# Shaping a minibinder against SYF1

A phenylalanine sits midway along a target helix, among leucines, a methionine and many charged side chains. This site belongs to the pre-mRNA-splicing factor SYF1 central HAT repeats domain-containing protein of Amphimedon queenslandica.

Target sequence: MIQSKMESTTEFTEEDEVELELRLSRFENLMDSRPVLLSSVLLRQNPHNVHESHKRVALFEERPSNIIKTFTEAVQTVNIEQAVGKPHTLWTAFAMFYETNNQLPCR

Starting binder, 75 residues: MRKITKKMKRLLSAAERIENMEEQLDELEAEAAKNEELYKILDKVIEKLRKELEEIRKLLFRLIKKVRKAQKKKQ

Folding the sequences together gives this model.
């Protein structure tokens, strides 16, 4: 029996509404990931670009594990002689990040 | 009927979400344009994304028409 798929004024739109929400949600999720993917491509092209590493940290607002990973990889990779920007700003920002995130008492 | 009004409200909310995605696509295209080699790679991807968003918009428009037709039958 196909009564569950039989259209009425309100029922015949429900399948299209589910499709709309599915496609729009999938599109939104894809767009959420694009800035991080672009950042990865740019840093692969020039891993010594200090400015791009700072931009990547800003993309990870409120995600401390990703911020730590980004700073850690940047300070391990950036060659002072090849750097675009000021490499010491990576260490300063990293230290400030740890101080801010460690101000809460360990309980 | 109240169910039809709630459907229209959700569809109008979806329209705002689609416009927000258009703005995000514009920002993505502007960011890609800062690197000419990156833009050459991404312009076809961005075009495919704009086509998908247009298909989503067509679906929304079809749903709005169906809901409005149902509203007229209640008069």
């Amino acid at each position: 029996m196909i009564q569950s798929k039989m259209e009425s004024t309100t029922e015949f739109t429900e399948e299209d509404e589910v499709e709309l929400e599915l496609r729009l949600s999938r599109f939104e999720n894809l767009m959420d990931s694009r800035p991080v993917l672009l950042s990865s491509v740019l840093l692969r092209q020039n891993p010594h670009n200090v400015h791009e590493s700072h931009k990547r940290v800003a993309l990870f607002e409120e995600r401390p594990s990703n911020i730590i990973k980004t700073f850690t990889e940047a300070v391990q990779t950036v060659n002072i002689e090849q750097a675009v920007g000021k490499p010491h700003t990576l260490w300063t920002a990293f230290a400030m990040f740890y101080e801010t995130n460690n101000q809460l008492p360990c309980r | 009927m109240r169910k039809i009004t709630k459907k229209m409200k959700r569809l109008l909310s979806a329209a705002e979400r689609i416009e927000n995605m258009e703005e995000q696509l514009d920002e993505l295209e502007a960011e890609a344009a800062k690197n000419e080699e990156l833009y050459k790679i991404l312009d076809k991807v961005i075009e495919k994304l704009r086509k998908e968003l247009e298909e989503i918009r067509k679906l929304l428009f079809r749903l709005i028409k169906k809901v409005r037709k149902a509203q007229k039958k209640k008069q």

All structures and outcomes here are computed rather than measured, so real binding may differ. The binder lays two helices against the site, and each candidate mutates the running best. Target residues are always marked as such; the others are the binder's.

## Along the target helix

Problem: L28 grazes target R34 and L38, while A32 has no lasting contact. What do L28F and A32V do?

Solution: They are predicted to be beneficial and enter the running best. F28 rests on target R34, and V32 brushes target L38. The larger side chains may bury more surface, though neither can be credited alone.

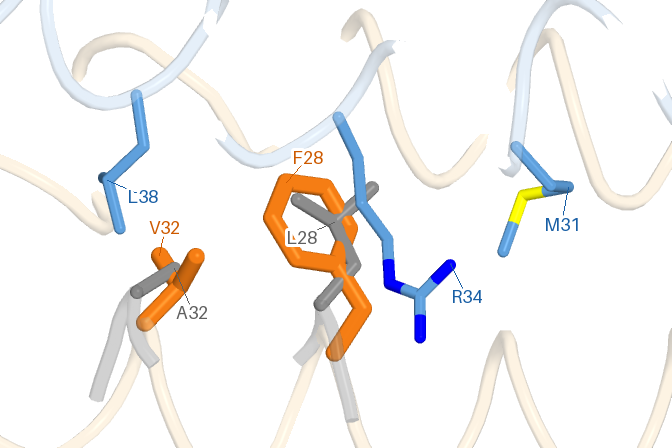
L28F and A32V, with old side chains gray, new ones orange, and target M31, R34 and L38 blue. Dashes in these pictures mark polar contacts in a single prediction; some don't hold up in repeat predictions, and the text doesn't count them.

Problem: F28 rests on target R34, and binder L38 on target L38, V41 and L42. How do F28Y and L38A fare?

Solution: The pair is predicted to be neutral and is not kept. Y28 hydrogen-bonds to the backbone of target R34, perhaps offsetting the looser packing of A38.

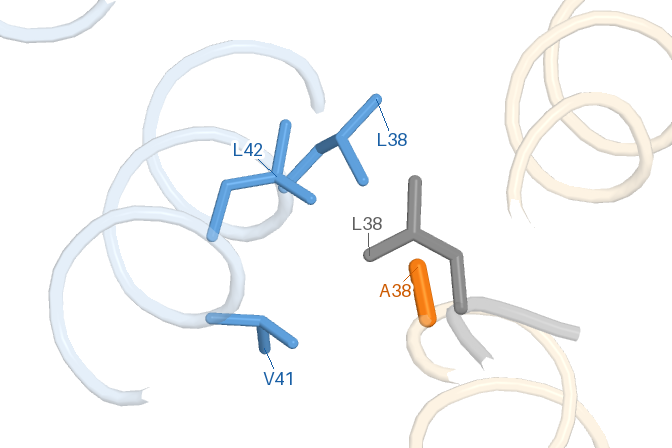
L38A beside target L38, V41 and L42.

Problem: M21 lies against target F27, E28 and M31, and Q24 hydrogen-bonds to target R34. What follows from M21L and Q24R?

Solution: The prediction is level, so the running best stands. R24 forms a salt bridge with target D32, but L21 loses target M31, possibly an even trade.

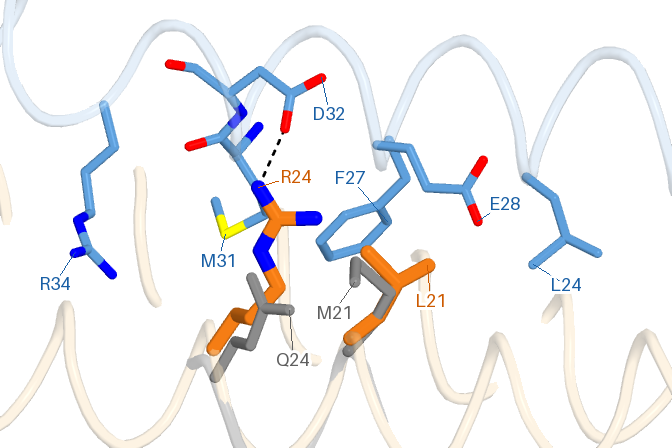
M21L and Q24R near target F27, M31, D32 and R34.

Problem: Q24A replaces that hydrogen-bonding glutamine, and I56Q alters a residue lying on target R23, L24 and F27. What happens?

Solution: The candidate comes out behind in the prediction. A24 loses the hydrogen bond, while Q56 keeps its neighbors and bonds to the backbone of target R23. The lost bond or a polar amide among hydrophobic groups could be responsible.

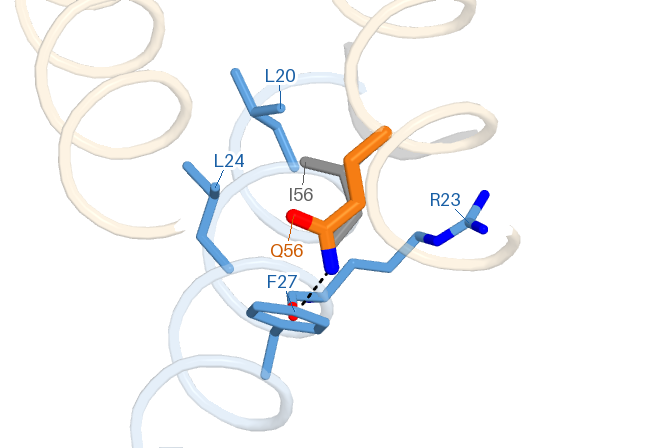
I56Q with target R23, L24 and F27.

Problem: E37 skims target Q45, and L49 meets target F27. Do E37R and L49M matter?

Solution: They are predicted to be harmless, but are not adopted. R37 remains peripheral, and M49 also reaches target L30, probably serving much as leucine does.

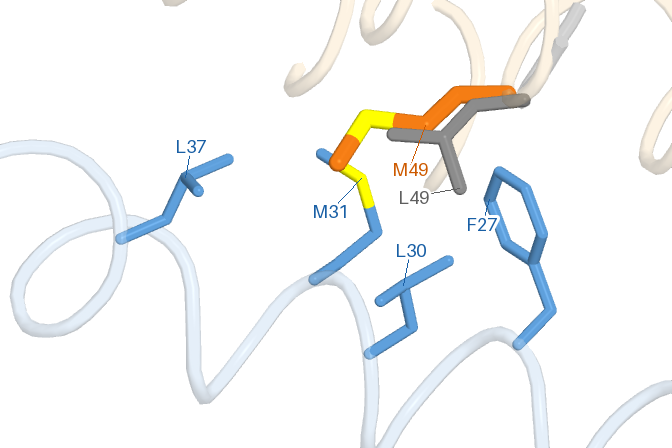
L49M beside target F27 and L30.

## The acidic end and the first binder helix

Problem: K7 hydrogen-bonds to target T10 and T13 and pairs with target E17; I41 touches target V41 and Q45. What of K7R and I41V?

Solution: The predicted effect is neutral, and neither is kept. R7 retains only the salt bridge and binder V41 only target V41, suggesting the other contacts add little.

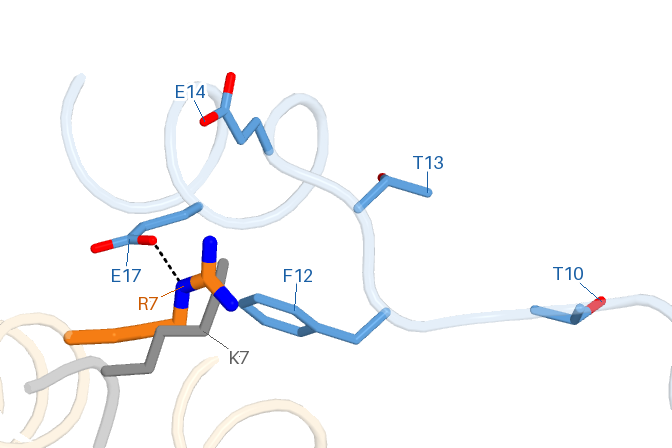
K7R near target T10, T13 and E17.

Problem: E52 pairs with target R23 and touches target F27; L63 contacts target T13, D16, E17 and L20. Where do E52S and L63R lead?

Solution: They tie with the running best in the prediction, leaving it in place. S52 keeps only target F27, and R63 only target D16. The contacts do not explain this tolerance.

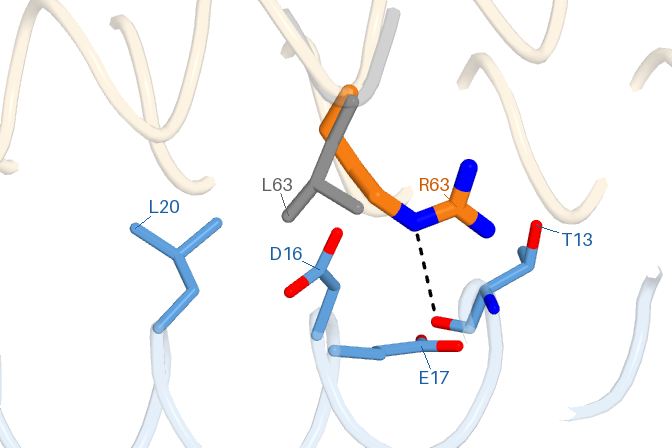
L63R with target T13, D16, E17 and L20.

Problem: L11 grazes target L20, and L25 leans on target M31. How does the complex respond to L11I and L25N?

Solution: The mutations are predicted to destabilize it. I11 meets target F12 and N25 hydrogen-bonds to target R34, but the binder shifts. Salt bridges from K7 to target E17 and R17 to target E21 break, which may outweigh the gains.

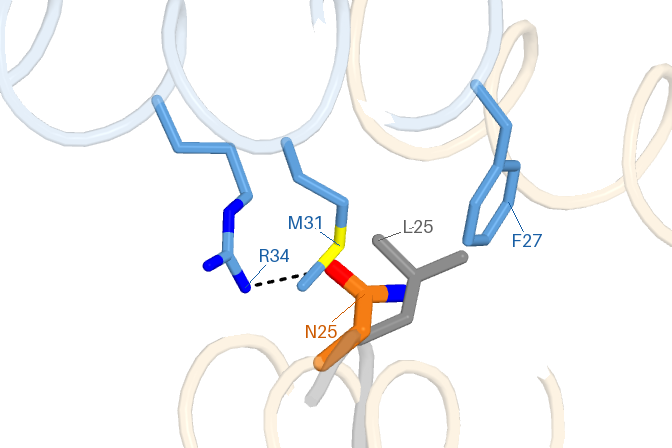
L25N near target F27, M31 and R34.

## Around target M31 and R34

Problem: F28 lies on target R34, and V45 only brushes target L37. What do F28Y and V45D bring?

Solution: This candidate comes out ahead in the prediction and becomes the running best. Y28 stays on target R34, which now forms a salt bridge with D45 and releases Q24. L49 gains target L30 and M31. The charge pair is the likelier cause, since F28Y brings no gain alongside L38A.

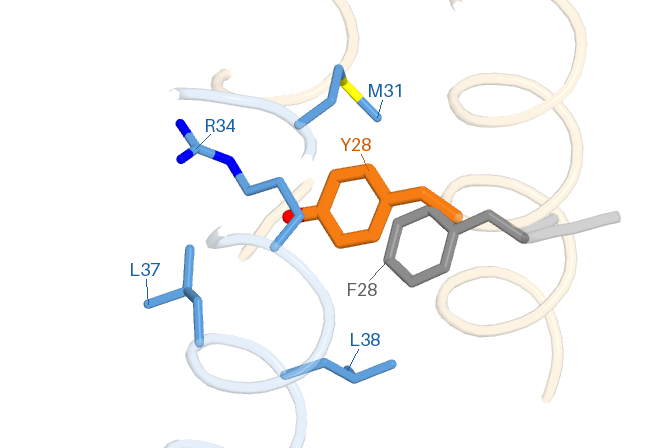
F28Y beside target R34, L37 and L38.

Problem: E23 has no regular partner, and Q24 now skims target M31 and D32. What is expected of E23R and Q24R?

Solution: The pair is predicted to be neutral and is dropped. Binder R23 stays free, while R24 bonds to the backbone of target M31 and pairs with target D32. These interactions may only repay the cost of shedding water.

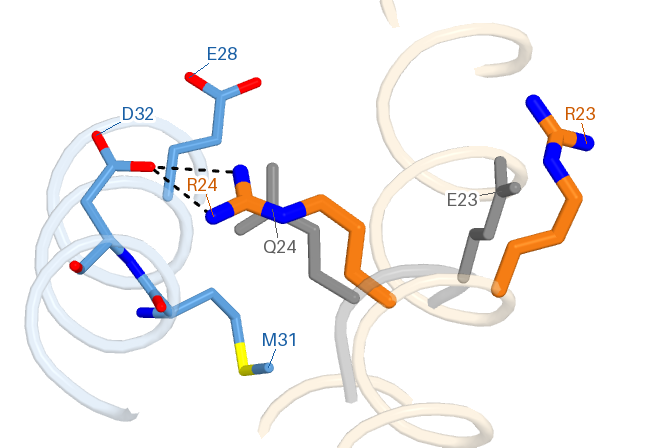
Q24R and E23R near target E28, M31 and D32.

## Along the second binder helix

Problem: L63 touches target F12, D16 and L20, and V67 also meets target F12. How do L63I and V67I compare?

Solution: The prediction hardly moves, and the running best stays. Both positions lose target F12, but I63 gains target E17 and R62 pairs with target D16, perhaps compensating.

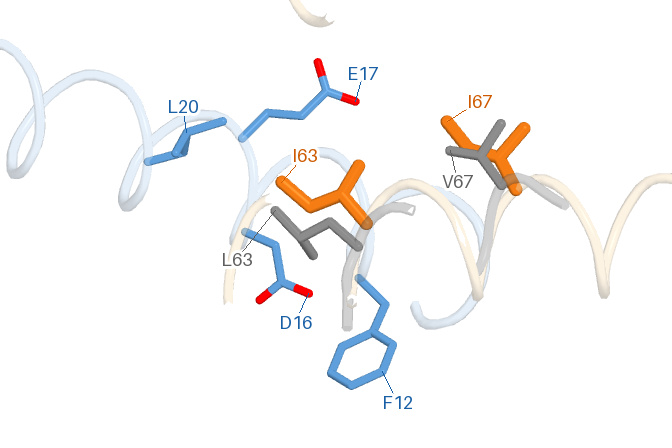
L63I and V67I with target F12, D16, E17 and L20.

Problem: D45 pairs with target R34, and L60 grazes target L20. What comes of D45A and L60V?

Solution: Together they are predicted to be harmful. V60 settles against target L20, but A45 has no stable contact and L49 loses target M31. The missing salt bridge is the probable cause.

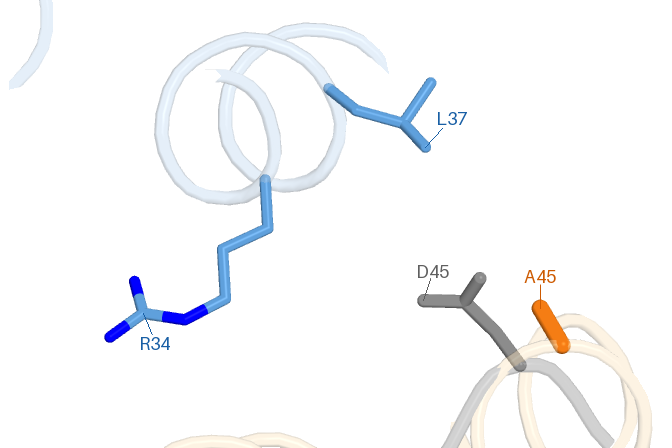
D45A beside target R34 and L37.

Problem: Q24 skims target M31 and D32, while L49 nestles among target F27, L30, M31 and R34. What do Q24M and L49Y do?

Solution: They are predicted to be deleterious. M24 rests on target M31, and Y49 adds a hydrogen bond to target R34, which loses its bridge to D45. Tyrosine may draw the arginine from a better partner.

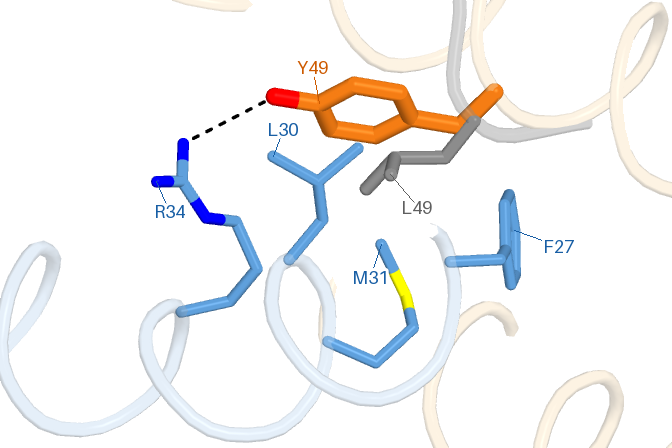
L49Y among target F27, L30, M31 and R34.

Problem: Binder L38 covers target L38, V41 and L42, and I41 touches target V41. How do L38A and I41E fare?

Solution: They are predicted to stabilize the complex and are carried forward. E41 keeps target V41 and adds a salt bridge to target R44. A38 makes only light contact, but V32, N35 and E37 engage target L38, L42 and Q45, respectively. The new charge pair plausibly helps, and alanine may let its neighbors approach.

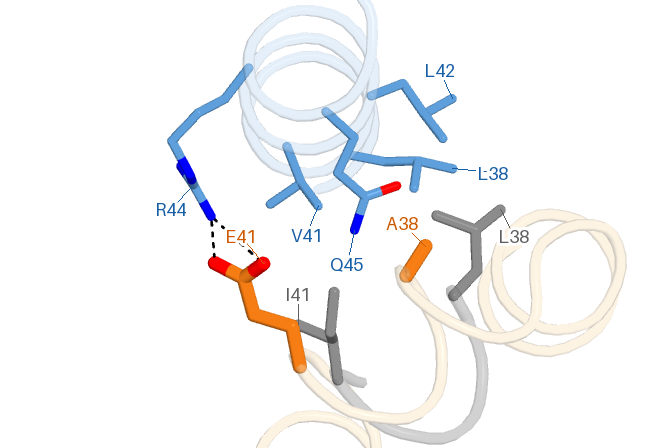
L38A and I41E near target L38, V41, L42 and R44.

## Around target F27

Problem: E52 now pairs with target R26 and touches target F27, while V67 meets target F12. What follows from E52D and V67A?

Solution: Shortening both is predicted to be harmless, and the running best is unchanged. Both aromatic contacts survive, while the salt bridge disappears and so seems dispensable.

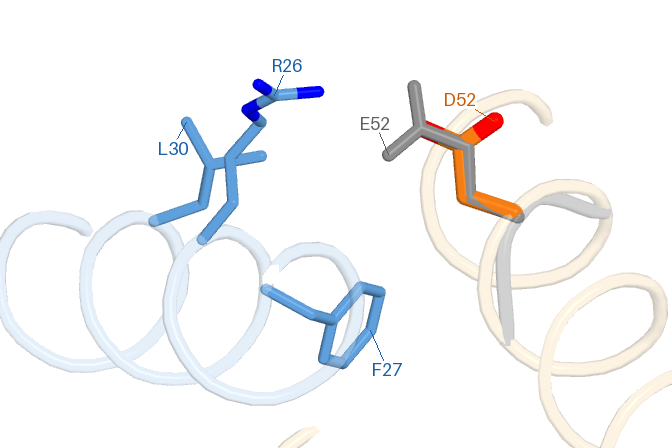
E52D beside target R26 and F27.

Problem: L53 contacts target F27, and I56 lies on target R23, L24 and F27. What happens with L53F and I56M?

Solution: The candidate comes out far behind in the prediction. Both residues keep their partners, while L11 loses target F12 and target M31 trades M21 for Q24 and Y28. Crowding is possible, but the contacts do not explain so large a drop.

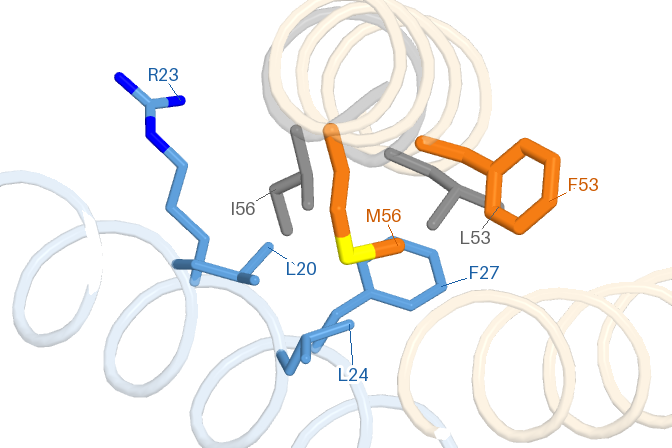
L53F and I56M with target R23, L24 and F27.

## The whole interface

The overall best carries L28Y, A32V, L38A, I41E and V45D, and comes out far ahead of the start in the prediction.

Its sequence: MRKITKKMKRLLSAAERIENMEEQLDEYEAEVAKNEEAYKELDKDIEKLRKELEEIRKLLFRLIKKVRKAQKKKQ

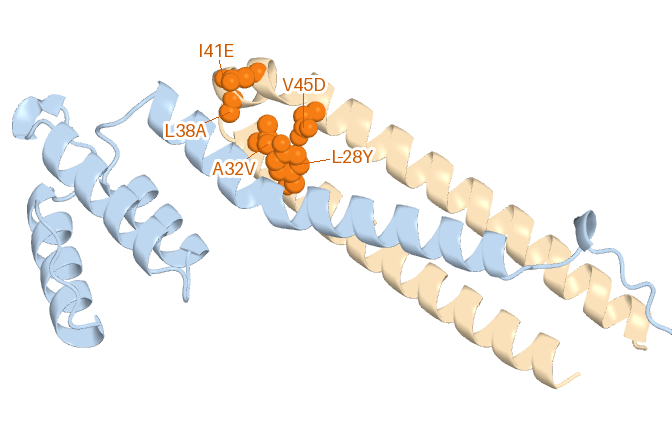
The final complex, with the target pale blue, the binder pale orange and side chains that differ from the start as orange spheres.

The predictions favor a hydrophobic center, with I18, M21, L25, L49, L53 and I56 covering target L24, F27 and M31. Farther along, they favor aromatic Y28 against target R34, V32 against target L38, and a small A38 when accompanied by E41.

They also favor acids at positions 45 and 41, facing target R34 and R44. Toward the other end, the modelled interface uses basic R10, R17 and K66 against target acids, with L11, L59 and L63 covering target F12 and L20. Salt bridges from positions 24 and 52 appear optional.

The predictions disfavor candidates with polar residues at 25 or 56, tyrosine at 49, alanine at 45 and, especially, L53F with I56M. Each warning comes from paired mutations, so blame for any single residue remains an inference.